Minibinder variants against a four-helix bundle copper-binding protein

The target was a four-helix bundle copper-binding protein from Pseudomonadota.

Target sequence: MPGVRQTAALQGCIVDCLECYSLCKQEAMNRCLEAGGPHVRPDHFRLMDDCAGICRTAADFMLSSSSFYPKVCAVCAEICDACAQSCEDIGGMDDCARACRGCAQSCRRLELPPSRGQRFG

Starting binder, 77 residues: NSLEEIKKAFKKLKKLFREFLEVAFNPKSPGANEKLEEIEKEMIENLKKAGQSPEIVKKIKEMFEKLKKKIKEAQSQ

The site was mostly helical, running along the target from Gly3 to Arg31 and taking in Arg56, Leu63 and Asp95. The binder faced it with helices 1 and 3. All structures and outcomes here were computational predictions, not measurements. Mutations always refer to the binder, and each step was compared with the parent sequence, the best design up to that point.

1. I56K replaced a helix 3 isoleucine that lay against target Leu18 and Arg56. For this variant, predicted affinity declined. The lysine kept the Leu18 contact and formed a salt bridge with target Asp60, but sat close to Arg56. Repulsion between the two positive charges probably outweighed the new pairing. The mutation was dropped.

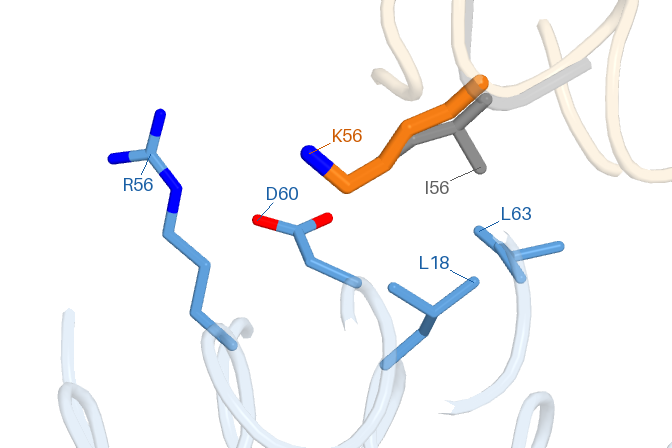
I56K with target Leu18, Arg56, Asp60 and Leu63; close-ups show the old side chain in gray, the new one in orange and target residues in blue. Each close-up shows one of several predicted models, with close polar atoms joined by dashes; some don't hold up in repeat predictions, and the text doesn't count them.

2. I56M changed the same isoleucine beside target Leu18 and Arg56. Modelling suggested essentially unchanged binding. Methionine touched target Leu18 and Leu63, so another uncharged, hydrophobic side chain apparently served about as well. Ile56 stayed in the parent sequence.

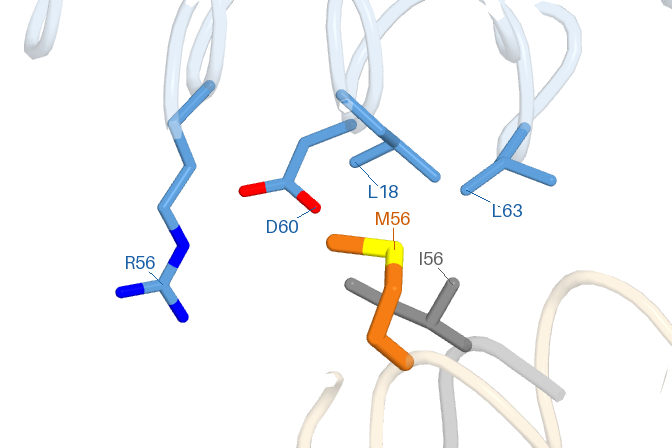
I56M with target Leu18, Arg56, Asp60 and Leu63.

3. F10V in helix 1 was combined with K66H and L67I in helix 3. Binder Phe10 had covered target Val15, Leu18, Glu19 and Ser22, binder Lys66 had no consistent partner, and binder Leu67 met target Thr7. With these mutations, affinity was expected to fall sharply, and none was kept. The variant could not be placed reliably on the target. Loss of the broad aromatic ring was a plausible cause, though not an isolated one.

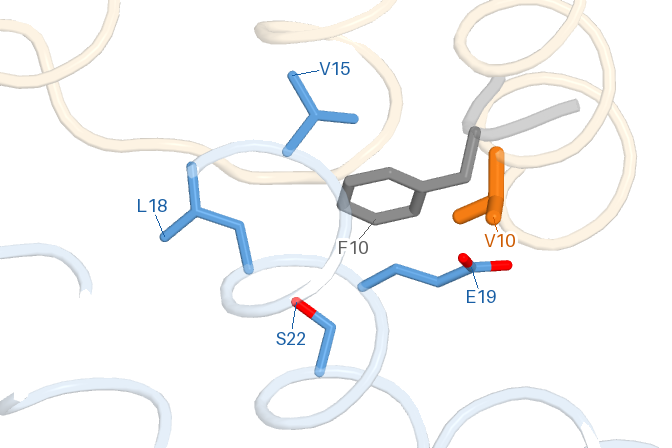
F10V, with the variant laid onto the parent's pose, beside target Val15, Leu18, Glu19 and Ser22.

4. F10R alone replaced the ring lying across target Val15, Leu18, Glu19 and Ser22. The computed interface was far worse than that of the parent sequence, which was retained. Again no dependable binding arrangement emerged. A flexible, charged arginine probably could not reproduce the ring's packing, even with a target glutamate nearby.

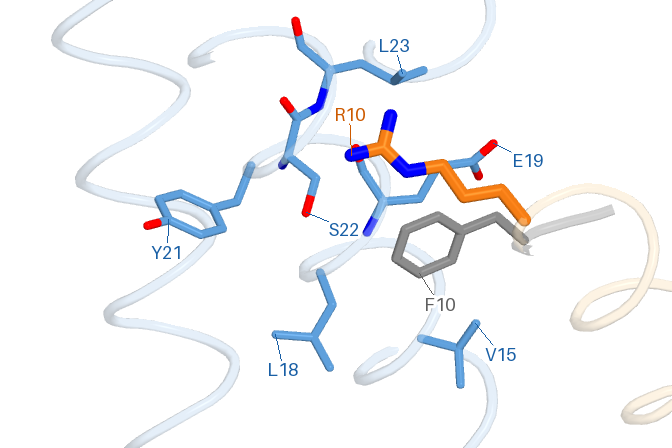
F10R, overlaid on the parent's pose, with target Val15, Leu18, Glu19, Tyr21, Ser22 and Leu23.

5. F25E changed a helix 1 phenylalanine that rested against target Arg5. It made predicted binding stronger. The glutamate formed a salt bridge with that arginine, which likely suited the charged group better than a ring had. Binder Leu3 also gained contact with target Gln26, and binder Phe17 with target Gly12. F25E entered the parent sequence.

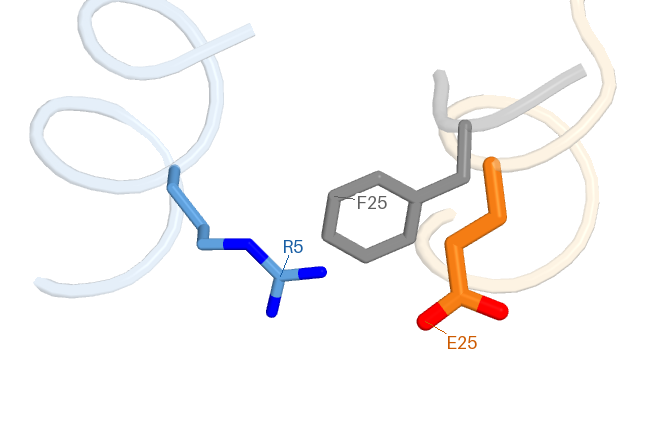
F25E with target Arg5.

6. F17Q replaced a helix 1 phenylalanine lying over target Ala8 and Gly12. For this variant, predicted affinity improved greatly. The glutamine made a hydrogen bond to the backbone of target Ala8. Such small residues leave the main chain accessible, which may have favored a slender amide over a bulky ring. F17Q was carried forward.

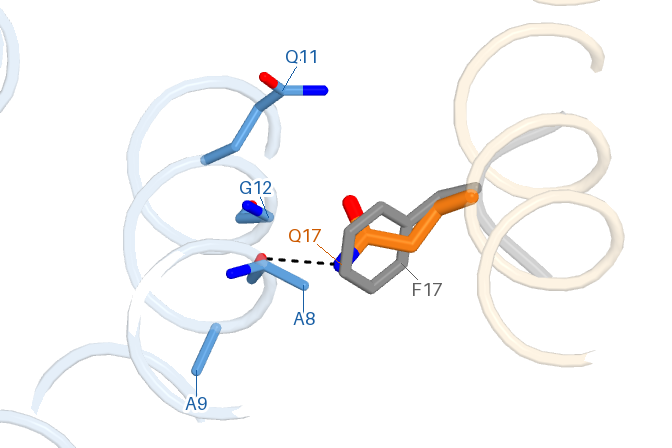
F17Q with target Ala8, Ala9, Gln11 and Gly12.

7. E4K and F10V in helix 1 came with K59T in helix 3. Binder Glu4 had paired with target Arg31, binder Phe10 covered target Val15, Leu18 and Glu19, and binder Lys59 leaned on target Leu63. The calculation suggested much poorer binding, and the set was discarded. No trustworthy placement was obtained. The result fitted a need for the phenylalanine, although reversing a charge beside Arg31 or shortening the lysine could also have contributed.

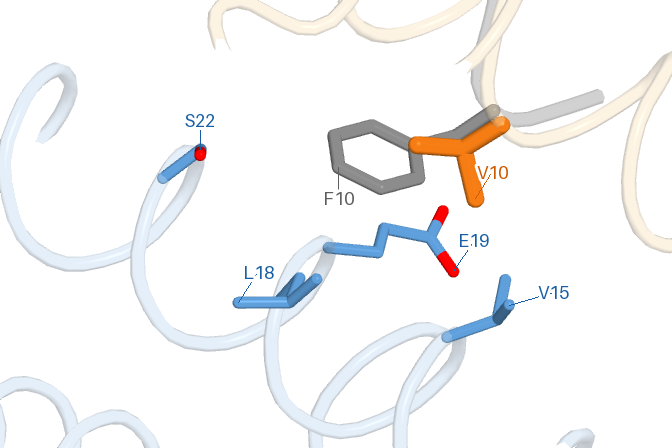
F10V with target Val15, Leu18, Glu19 and Ser22.

8. F20L altered a helix 1 residue touching target Val4 and Ala8. With leucine there, affinity was expected to stay about level. The new side chain retained only Ala8. Elsewhere, gains such as a salt bridge from binder Lys14 to target Asp16 accompanied lost packing on target Ile14 and Val15. This ring seemed dispensable, but the parent sequence was left as it was.

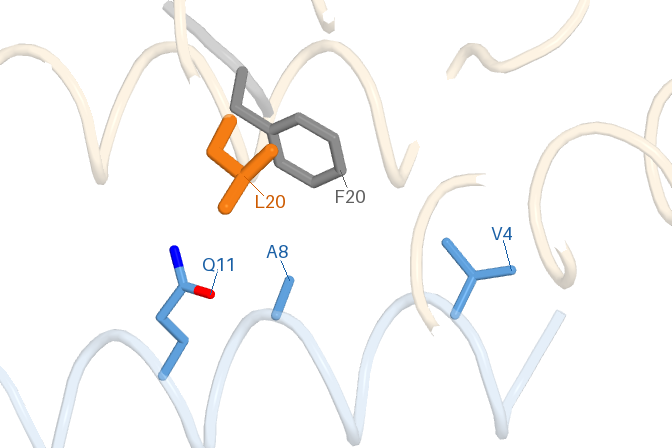
F20L with target Val4, Ala8 and Gln11.

9. L13V shortened a helix 1 side chain next to target Val15. The modelled interface was worse than the parent's, so leucine was kept. The valine still reached Val15, but binder Gln17 moved its hydrogen bond from the backbone of target Ala8 to that of Gln11. Binder Phe20 and Ile60 also lost target Val4 and Ile14, respectively. These shifts may have cost more than new contacts with target Asp16 and Gln26 returned.

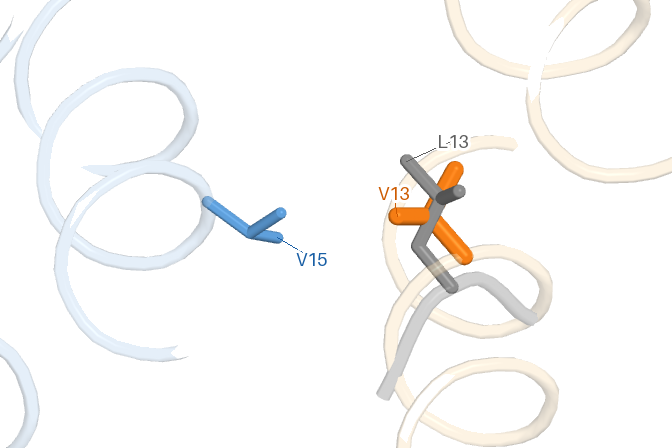
L13V with target Val15.

10. E25D shortened the helix 1 glutamate paired with target Arg5. It made no appreciable difference to predicted binding. Aspartate preserved the salt bridge, suggesting that charge mattered more here than reach. The binder kept Glu25.

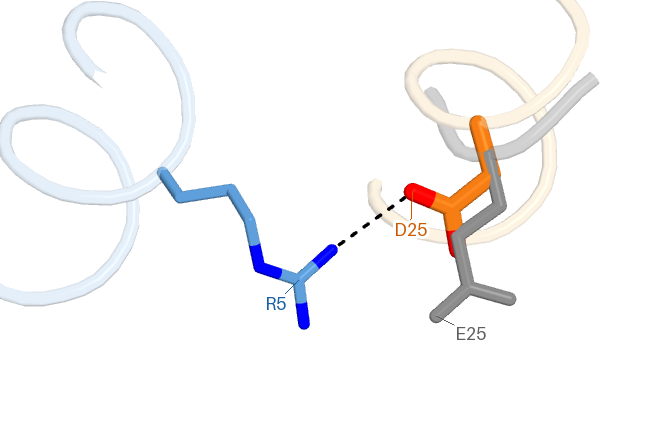
E25D with target Arg5.

11. F20L and L21V in helix 1 were joined by K70E in helix 3. Binder Phe20 had touched target Val4 and Ala8, binder Leu21 grazed that alanine, and binder Lys70 met target Val4 while hydrogen-bonding to target Thr7. For this variant, predicted affinity improved, and all three mutations were carried forward. Binder Glu70 kept the lysine's contacts and added target Gly3, while binder Leu20 held target Ala8 and binder Val21 had no lasting contact. Since F20L alone had been neutral, the gain probably involved L21V, K70E or the combination.

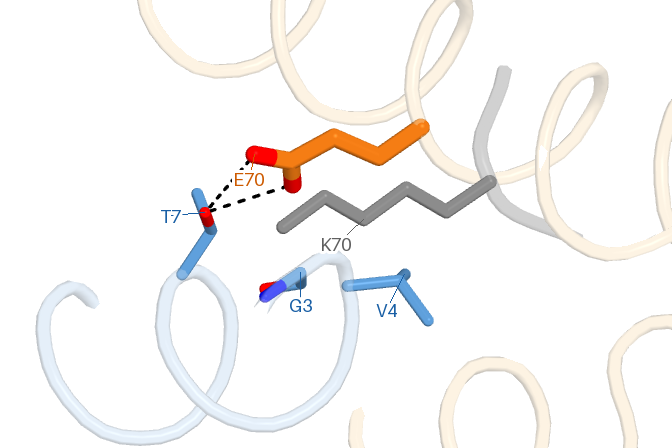
K70E with target Gly3, Val4 and Thr7.

12. Q17L, L47M and I56Q changed helices 1, 2 and 3, respectively. Binder Gln17 had hydrogen-bonded to target Gln11 and the Ala8 backbone while covering Gly12. Binder Leu47 brushed target Leu18, and binder Ile56 sat against it. Modelling suggested far poorer binding, and the set was dropped. The new Leu17 touched target Gln11 without either hydrogen bond, Met47 remained marginal, and Gln56 met target Leu63 instead of Leu18. Losing the amide at position 17 was a likely cost, given step 6, but its share was not separated.

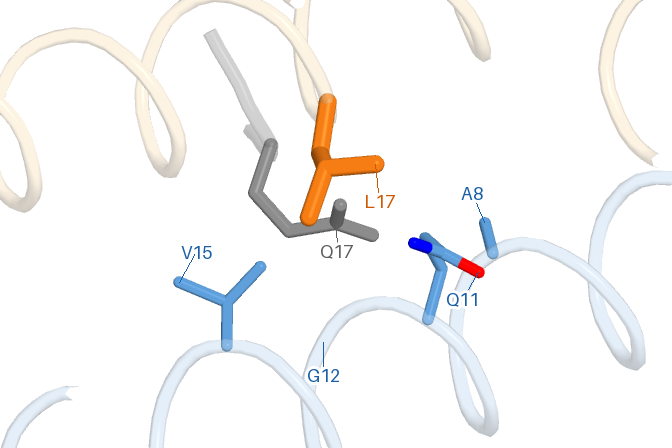
Q17L with target Ala8, Gln11, Gly12 and Val15.

13. L13I replaced the helix 1 leucine that by now only skimmed target Val15. Affinity was predicted to stay put. Isoleucine packed more fully on Val15, while binder Phe10 lost target Ser22 and binder Gln52 lost target Leu18, perhaps cancelling the benefit. The mutation was not adopted.

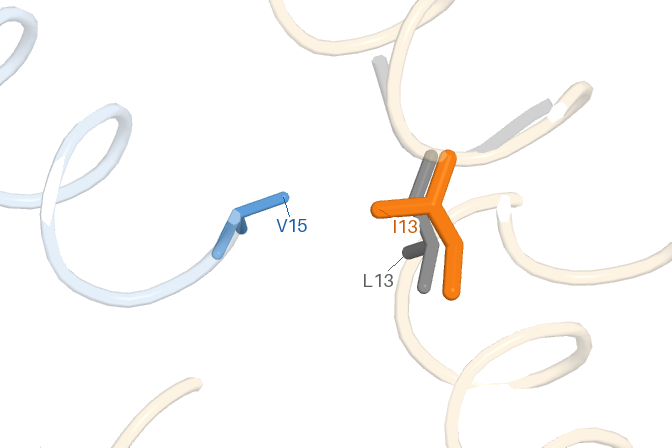
L13I with target Val15.

14. Q52M changed a loop glutamine that touched target Leu18 and hydrogen-bonded to target Ser22. The computed interface was about equal to the parent's. Methionine kept Leu18 without the hydrogen bond, and binder Ala24 gained contact with target Arg5. That bond therefore seemed replaceable, although the binder retained Gln52.

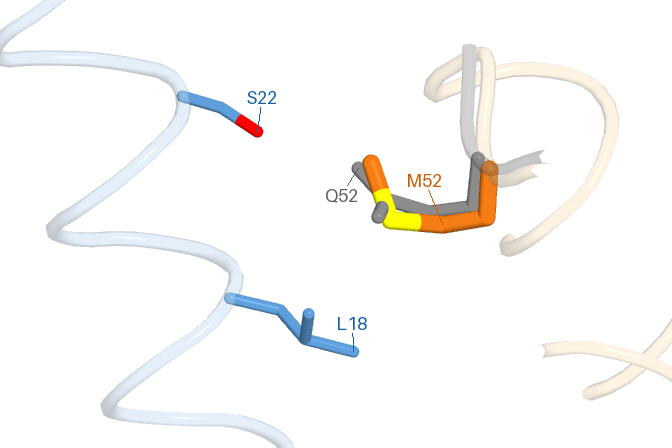
Q52M with target Leu18 and Ser22.

15. K7N and F10N in helix 1 were tried with K66S in helix 3. Binder Lys7 had lain against target Leu23, near Arg31, forming salt bridges with target Glu27 and Asp95. Binder Phe10 covered target Leu18, Glu19 and Ser22, and binder Lys66 grazed target Thr7. Together the mutations made predicted binding much weaker and were discarded. On the binder, Asn7 lost the salt bridges, Asn10 hydrogen-bonded to target Ser22 but left Leu18, and Ser66 had no stable partner. Lost charge pairing and lost hydrophobic cover were both plausible causes.

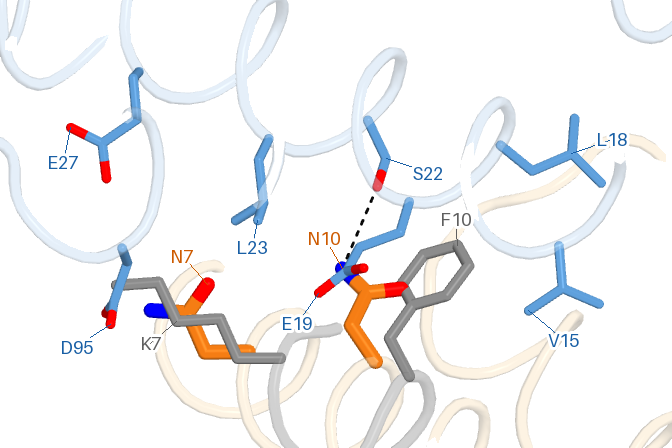
F10N and K7N with target Val15, Leu18, Glu19, Ser22, Leu23, Glu27 and Asp95.

16. L3E, I60R and Q77D changed a helix 1 leucine against target Gln26, a helix 3 isoleucine against target Leu63, and a terminal glutamine with no regular contact. For this variant, predicted affinity declined steeply, and the parent sequence stood. Binder Glu3 paired with target Arg31, binder Arg60 kept Leu63 and hydrogen-bonded to target Gln11, and binder Asp77 stayed free. However, binder Ile6, Lys14 and Leu20 lost target Gln26, Asp16 and Ala8, respectively. Accommodating the new charges may have displaced helix 1, but the contacts did not clearly explain so large a drop.

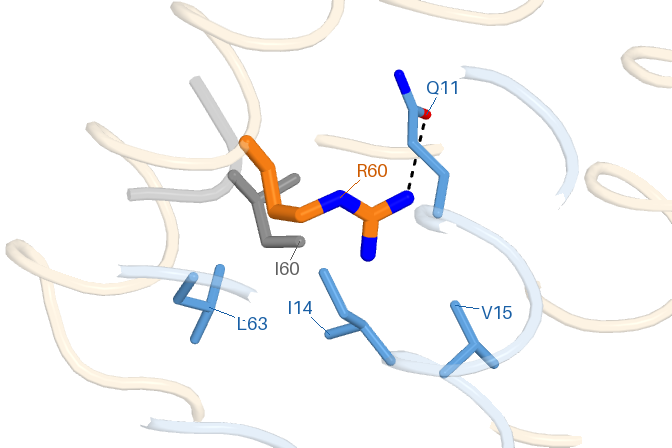
I60R with target Gln11, Ile14, Val15 and Leu63.

The best design came from step 11. It carried F17Q, F20L, L21V, F25E and K70E, and was predicted to bind far better than the start, with a confidently modelled interface.

Final binder: NSLEEIKKAFKKLKKLQRELVEVAENPKSPGANEKLEEIEKEMIENLKKAGQSPEIVKKIKEMFEKLKKEIKEAQSQ

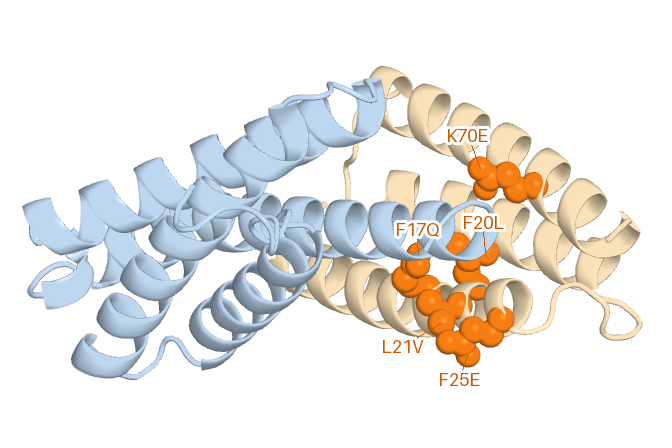
The final complex, with the target in pale blue, the binder in pale orange and side chains that differ from the start as orange spheres.

Overall, the predictions favored two binder helices matched to the target's local chemistry. On helix 1, they favored phenylalanine at position 10 over target Leu18, Glu19 and Ser22, a hydrogen-bonding glutamine at 17 beside target Ala8 and Gly12, and either acidic residue at 25 near target Arg5, although that salt bridge was not among the final design's contacts. Binder Lys7 complemented target Glu27 and Asp95, and binder Lys14 complemented target Asp16 and Glu19, though neither was tested alone.

On helix 3, the predictions favored isoleucine or methionine at position 56 against target Leu18. Binder Ile60, Met63, Phe64, Leu67 and Ile71 continued the hydrophobic face, and binder Glu70 hydrogen-bonded to target Thr7. Elsewhere, leucine at 20, methionine at 52 and isoleucine at 13 were tolerated. The changes to avoid, by these predictions, were removing the ring at 10, a hydrophobic residue at 17, valine at 13 and a positive charge beside target Arg56.